The target is a DUF1844 domain-containing protein from Actinomycetota, possibly a single domain of it: MSDESDDFSEPPTDDDFAELDRELQEARARVAEAPVETVITNHAVGLYELAAIHLSASPPDLEAAALAIDAFACLIEGLAGRLGEESSTLEAALANIRMAFVQVKQMTAGEAQAE

Starting antibody Fv, with heavy (H:) and light (L:) chains each numbered sequentially: VH: EVQLVQSGPELKKPGASVKVSCKASGYFILDLYINWVRQAPGQGLEWMGWIDIGTGEPTYADDFKGRFVFSLDTSVSTAYLQISSLKAEDTAVYYCERRPFQSNWGQGTLVTVSS VL: DIQVTQSPSSLSASVGDRVTITCITSTDVGLKLNWYQQKPGKVPKLLISGAYILRPGVPSRFSGSGSGTDFTLTISSLQPEDVATYYCLQDYGDSATFGQGTKVEIK

Structure prediction before any mutation:
């Protein structure tokens, strides 16, 4: 990826729109070529990362982390192993981040009981 | 799922340049950063910086501002570390790392700088 | 840059012992503290992220705790395969810093 300016003080030009369109076409091509399980795993990983970001924030954002964990859980549990080789890893990741959530909540003197 | 394969060992003279590659398989649209880490013989790990996969923008640790340049070629899913004006103290193993969920490390590239 | 002081620099313990490694950061990093294991001759491996989040496949005898500036990695019952050097990494904001490492050996 080449370096791009992020100057937001100027409106986009026609050249900026052409560059963005080219980048979008390249991204779509990469998604179409990848196995669908790989693409879905990447999105699941994104939800896990979102949960970790909020859980490790200063201070931790437990409400946002819980929502991200629930979304991650819905995806992993709803697919019931259909992500192939990554399924067991994703299930372990869910269990581990749930445990971390309880520990962080207890550390912050959270009001909800941990299990 | 994602593997990082680095280029082979390099033997260089002081003053030369070297370019280490780090090729990612299974490129994902949600991958954010490639970290570069140095380990001199018998020493600990040193974080050198990262490069943002989406923008190509590098961030360098203070000790690595100057002779060290990170870059990307997204067409081949490869990150690069270039070191110019090599010094004997640059002798080390250089690792690339992808975080967060699948903290995968490349196998390391030994760069030896000797007269 | 944020300084990270890891202690002890080395330790020797018996199989079954509880092992504790600490990291202290120069400024408050919240929960942005990670733990890595590097076995002899191997690439480093992430054990714990965000102070508390155990990586998949890492044995449950490993745990992390702490916040702000004081962090701990605990191995509840040391095993022979845990011989390694352990590093913490703060990754607050747009920087990161490794601790100096703790070499763990079996008596």

All structures and binding outcomes here are predicted, and none is measured.

Variant 1, H:Gln102Phe/L:Ile53Phe, scores far below the starting design, which serves as the template. L:Ile53 in CDR-L2 sits against target Ala52, Leu55, Ile97 and Ala100, while H:Gln102 in CDR-H3 has no consistent partner. The variant cannot be placed reliably. A rigid ring may fit that aliphatic patch poorly, although either mutation could be responsible.

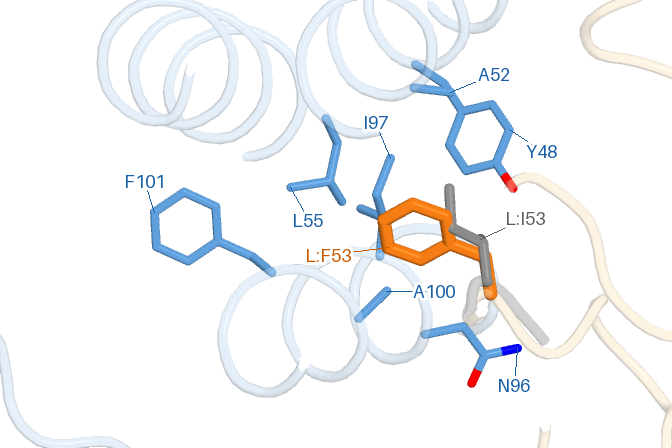
L:Ile53Phe overlaid on the template pose, with the old side chain gray, the new one orange, and target residues including Ala52, Leu55 and Ile97 blue. These views use one predicted model apiece and draw its polar contacts as dashes; the description keeps to bonds found in a majority of the models.

In variant 2, H:Tyr27Asn/H:Leu30Phe/L:Ile53Phe, predicted affinity falls sharply. In the template's CDR-H1, H:Tyr27 grazes target Arg30 and H:Leu30 covers target Gly46. No dependable complex emerges, and the recurring L:Ile53Phe is the natural suspect.

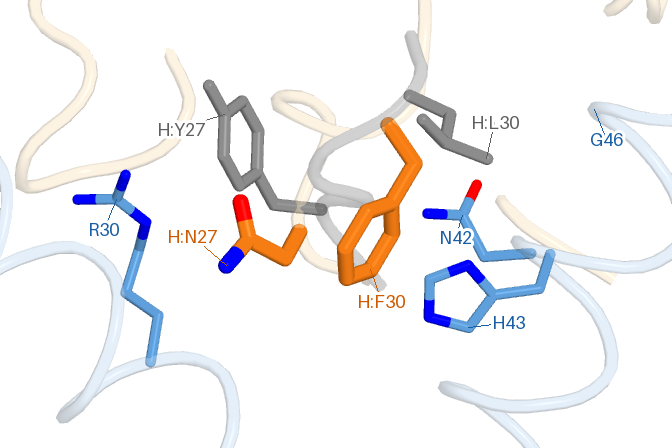
H:Tyr27Asn/H:Leu30Phe overlaid on the template pose, near target Arg30, His43 and Gly46.

Variant 3, H:Ile29Leu/L:Tyr52Phe/L:Pro56Leu, leaves predicted binding essentially unchanged and is not kept. In CDR-L2, L:Phe52 retains target Ala100, Gln103 and Val104 and adds Met107, while L:Leu56 trades target Ala93 for Val45, Tyr48 and Leu90. The pose shifts, bringing H:Pro100 onto target Ile53 and H:Phe101 onto target Leu50. However, H:Leu29 loses target His43 and framework L:Ser67 loses target Met107, so gains and losses may cancel.

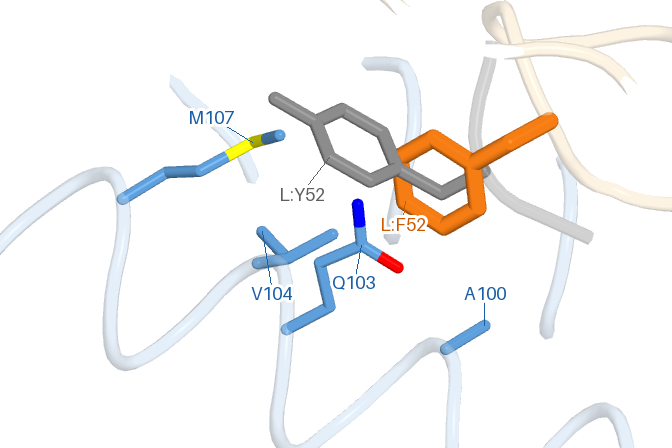
L:Tyr52Phe beside target Ala100, Gln103, Val104 and Met107.

Variant 4, H:Pro58Gln/L:Ile53Tyr, is computed to be strongly unfavorable. H:Pro58 in CDR-H2 has no regular contact to lose, whereas L:Ile53 again gives up its hydrophobic site to an aromatic residue. The resulting binding mode is uncertain.

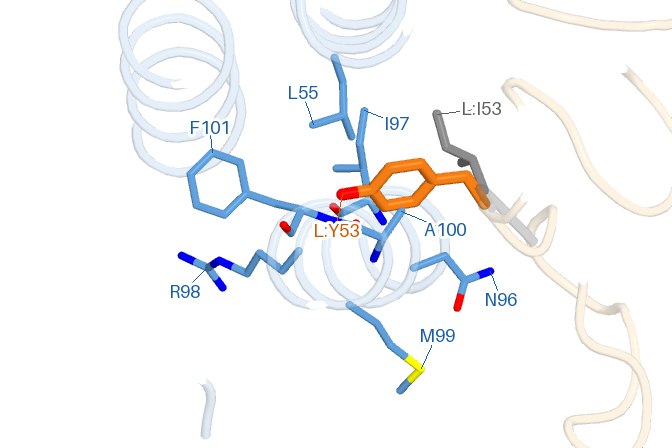
L:Ile53Tyr overlaid on the template pose, near target Leu55, Ile97 and Ala100.

For variant 5, L:Ile53Tyr alone, the predicted effect is negative. This mutation is enough to leave the docking unresolved, suggesting that the patch around target Ile97 prefers a compact aliphatic side chain. The steeper drop in variant 4 hints at an additional cost from H:Pro58Gln.

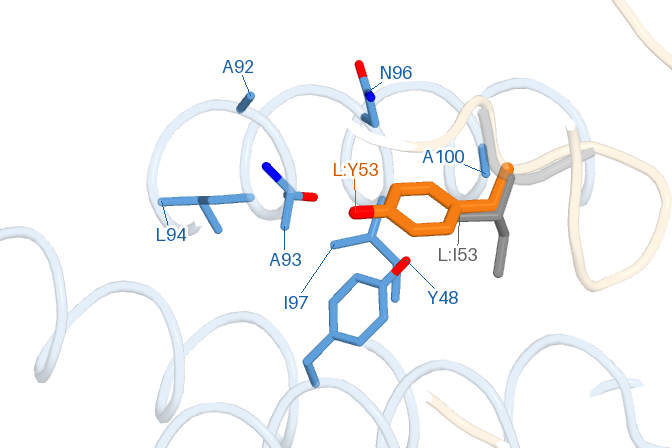
L:Ile53Tyr overlaid on the template pose, near target Tyr48, Asn96 and Ile97.

With variant 6, H:Gly54Arg, predicted binding is greatly reduced. This CDR-H2 glycine has no lasting target contact and the variant has no trustworthy pose, so contacts do not explain the loss. The loop may need glycine's backbone freedom.

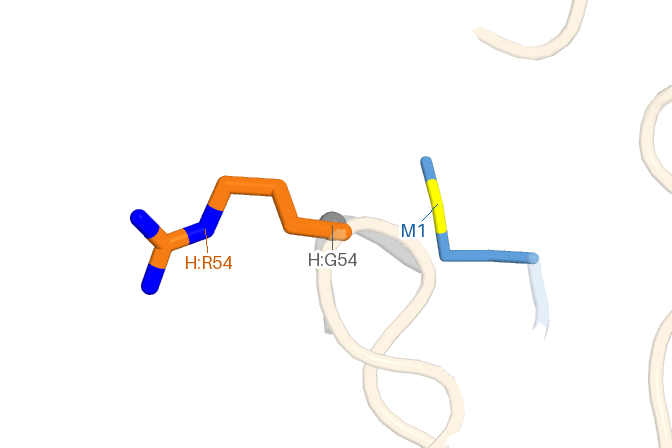
H:Gly54Arg overlaid on the template pose, with target Met1.

Variant 7, H:Leu30Phe, scores about level with the template and is set aside. The ring keeps target Gly46 and extends to Asn42 and His43. There appears to be room here, but touching more residues brings no predicted gain.

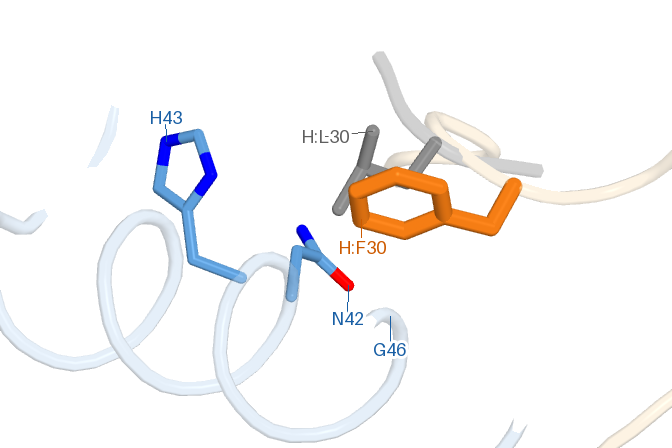
H:Leu30Phe beside target Asn42, His43 and Gly46.

Variant 8, L:Tyr52Arg/L:Leu54Lys, has a strongly negative predicted effect. In the template, L:Tyr52 lies across target Ala100, Gln103 and Val104, and L:Leu54 meets target Asn96. Two positive charges probably suit this uncharged helical face poorly, though the model is too uncertain to show their contacts.

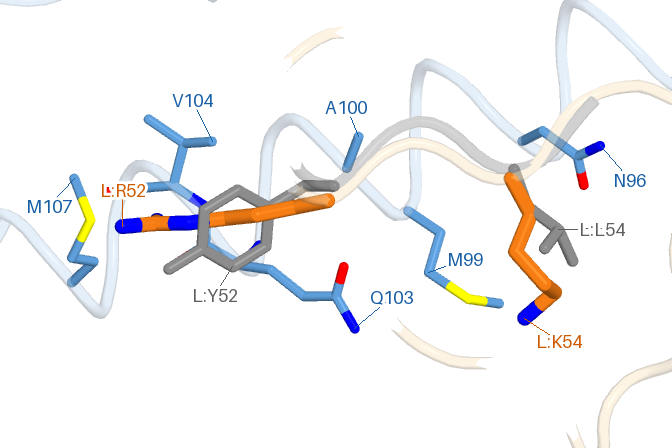
L:Tyr52Arg/L:Leu54Lys overlaid on the template pose, near target Asn96, Ala100 and Gln103.

Variant 9, L:Pro56Thr, scores below the template. Proline rests on target Ala93, and with threonine the complex is no longer well defined. The mutation adds a hydroxyl at a nonpolar contact and frees the backbone, either of which might matter.

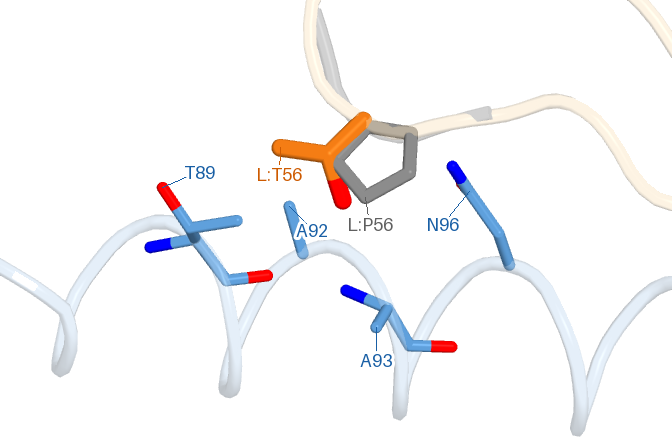
L:Pro56Thr overlaid on the template pose, near target Thr89, Ala93 and Asn96.

For variant 10, H:Pro100Leu/L:Leu31Gln/L:Lys32Met, predicted affinity falls steeply. L:Leu31 in CDR-L1 originally spans target Ser56, Val104 and Met107, while H:Pro100 and L:Lys32 only brush target Glu49 and Ser56, respectively. Replacing the leucine with a polar amide is a plausible cause, but three mutations and no credible pose leave this open.

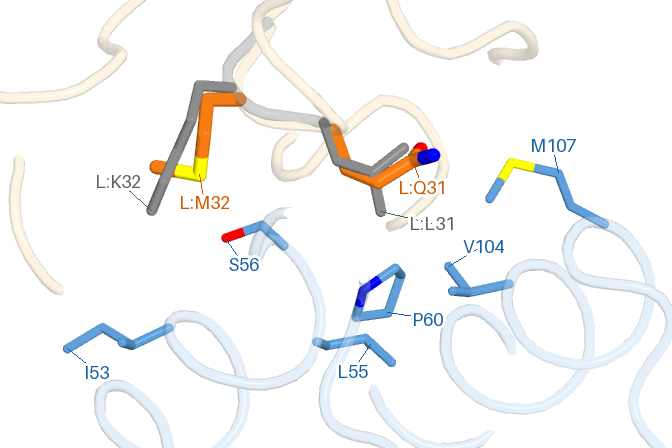
L:Leu31Gln/L:Lys32Met overlaid on the template pose, near target Ser56, Val104 and Met107.

Variant 11, H:Phe101Arg/L:Tyr52Ile, is computed to be favorable and becomes the template. Where H:Phe101 skimmed target Val45 and Glu49, arginine settles against Glu49, a plausible charge match although no salt bridge is seen. L:Ile52 keeps target Ala100 and Gln103 and exchanges Val104 for Met107. The pose moves, and L:Leu31 and L:Ser67 lose target Met107. Neither mutation can be credited alone.

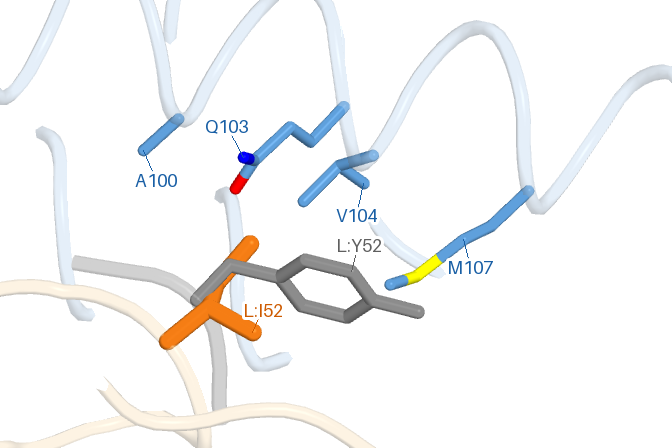
L:Tyr52Ile beside target Ala100, Gln103, Val104 and Met107.

Variant 12, L:Ile52Phe/L:Pro56Leu, scores far below the new template. L:Phe52 keeps target Gln103 and gains Val104 but loses Ala100 and Met107. L:Leu56 adds target Val45 and Leu90 to proline's partners, Tyr48 and Ala93. Both new residues are tolerated in variant 3, so their cost probably depends on the surrounding sequence and pose, or on giving up isoleucine.

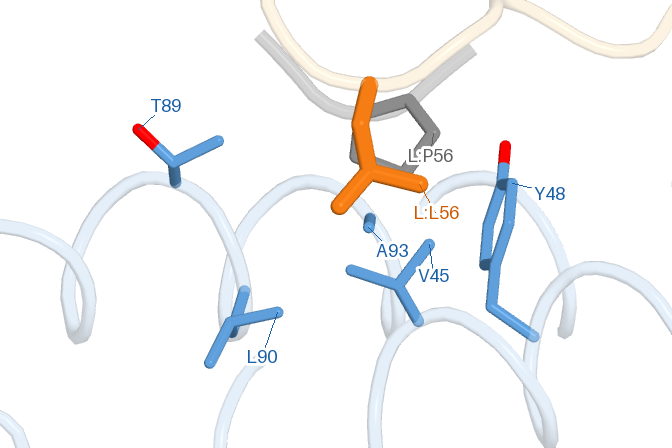
L:Pro56Leu beside target Val45, Tyr48, Leu90 and Ala93.

With variant 13, L:Arg55Tyr, predicted affinity rises, and the mutation joins the template. This CDR-L2 position exchanges a salt bridge to target Glu49 for a hydrogen bond while staying in close contact. With H:Arg101 also near that glutamate, a neutral donor may serve better than a second positive charge.

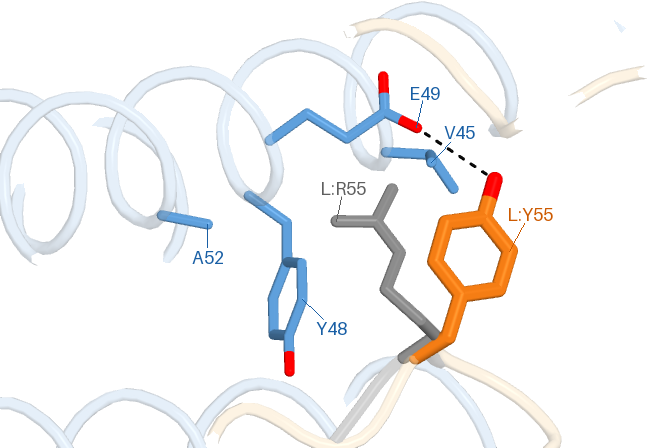
L:Arg55Tyr beside target Val45, Tyr48, Glu49 and Ala52.

Variant 14, H:Gln102Thr/L:Lys32Gln, is computed to be roughly neutral, and the template stands. H:Gln102 now has a backbone hydrogen bond with target Glu49, which the threonine variant lacks. L:Lys32 leans on target Ser56, whereas glutamine only skims Ser56, Ala57 and Ser58. These thinner contacts carry little apparent cost.

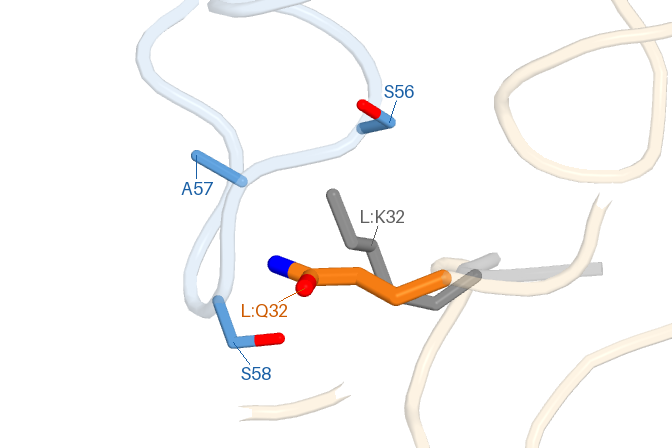
L:Lys32Gln beside target Ser56, Ala57 and Ser58.

In variant 15, H:Arg101Thr/L:Ile52Phe/L:Ile53Gln, predicted binding is severely reduced. In the template, H:Arg101 lightly touches target Gly46 and Glu49, L:Ile52 meets target Ala100 and Gln103, and L:Ile53 nestles among target Tyr48, Ala52, Leu55 and Ile97. The variant finds no convincing placement. Burying an amide in that last patch is probably costly, though the other mutations may contribute.

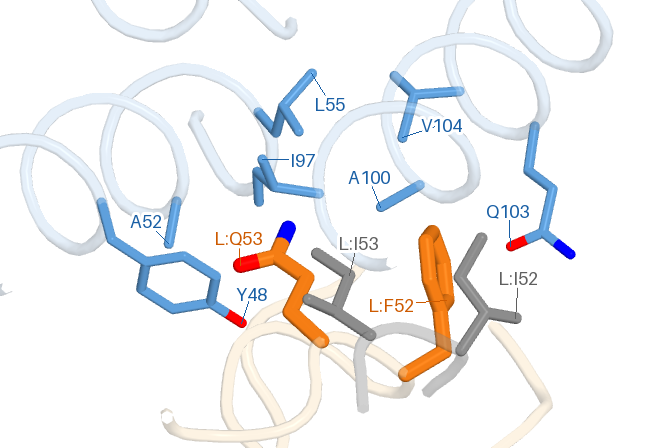
L:Ile52Phe/L:Ile53Gln overlaid on the template pose, near target Tyr48, Leu55, Ile97 and Gln103.

For variant 16, H:Arg99Gln/H:Gln102Thr/L:Lys32Gln, predicted binding is improved, and all three mutations are kept. H:Thr102 rests against target Glu49 in place of the backbone hydrogen bond, and L:Gln32 replaces lysine's packing on target Ser56 with a hydrogen bond to its backbone. Only H:Arg99Gln separates this from variant 14, so it makes the difference in this background. Neither residue at that CDR-H3 position holds a target contact, suggesting an indirect effect through loop shape or charge.

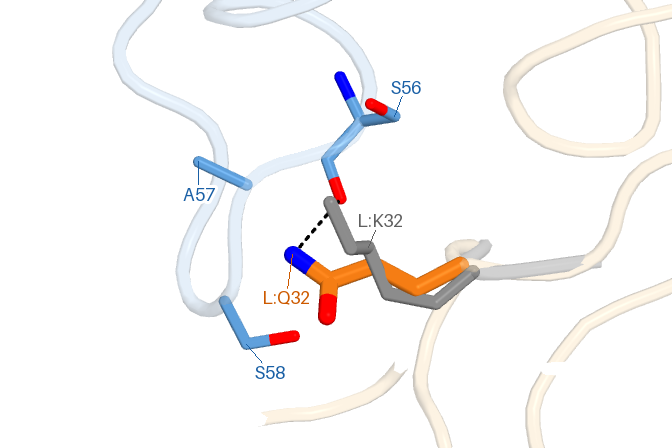
L:Lys32Gln with target Ser56, Ala57 and Ser58.

Variant 16 is the best design overall, scoring far above the start with a confidently modelled interface: VH: EVQLVQSGPELKKPGASVKVSCKASGYFILDLYINWVRQAPGQGLEWMGWIDIGTGEPTYADDFKGRFVFSLDTSVSTAYLQISSLKAEDTAVYYCERQPRTSNWGQGTLVTVSS VL: DIQVTQSPSSLSASVGDRVTITCITSTDVGLQLNWYQQKPGKVPKLLISGAIILYPGVPSRFSGSGSGTDFTLTISSLQPEDVATYYCLQDYGDSATFGQGTKVEIK

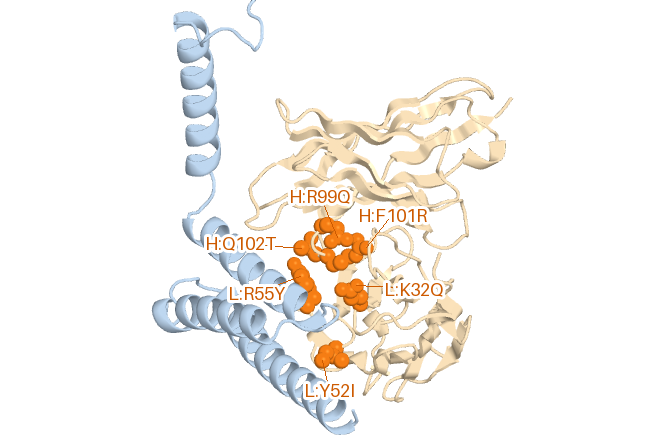
The final complex, with the target pale blue, the binder pale orange, and side chains that differ from the start as orange spheres.

The predictions favor a binder that lays CDR-L2 across the target's helices with compact hydrophobic side chains. L:Ile53 occupies the patch of target Tyr48, Ala52, Leu55 and Ile97, flanked by L:Ile52 on target Ala100 and Gln103 and by L:Pro56 on target Tyr48 and Ala93. L:Leu31 extends this surface to target Val104 and Met107. CDR-H1 adds further packing, with H:Tyr27 on target Val31, H:Ile29 on target His43 and Gly46, and H:Leu30 on target Glu49 and Leu50.

The favored polar partners are mostly neutral. L:Tyr55 hydrogen-bonds to target Glu49 with H:Thr102 alongside, L:Gln32 engages the backbone of target Ser56, and L:Leu54 has a backbone hydrogen bond with target Tyr48. In this setting H:Gln99 is preferred to arginine, while H:Arg101 is supported only together with L:Ile52.

The models argue against aromatic or polar replacements for L:Ile53, threonine for L:Pro56 and arginine for H:Gly54. On the weaker evidence of combined mutations, they also discourage positive charges at L:52 and L:54 and a polar residue at L:31. Larger side chains that simply reach more of the target show no predicted benefit.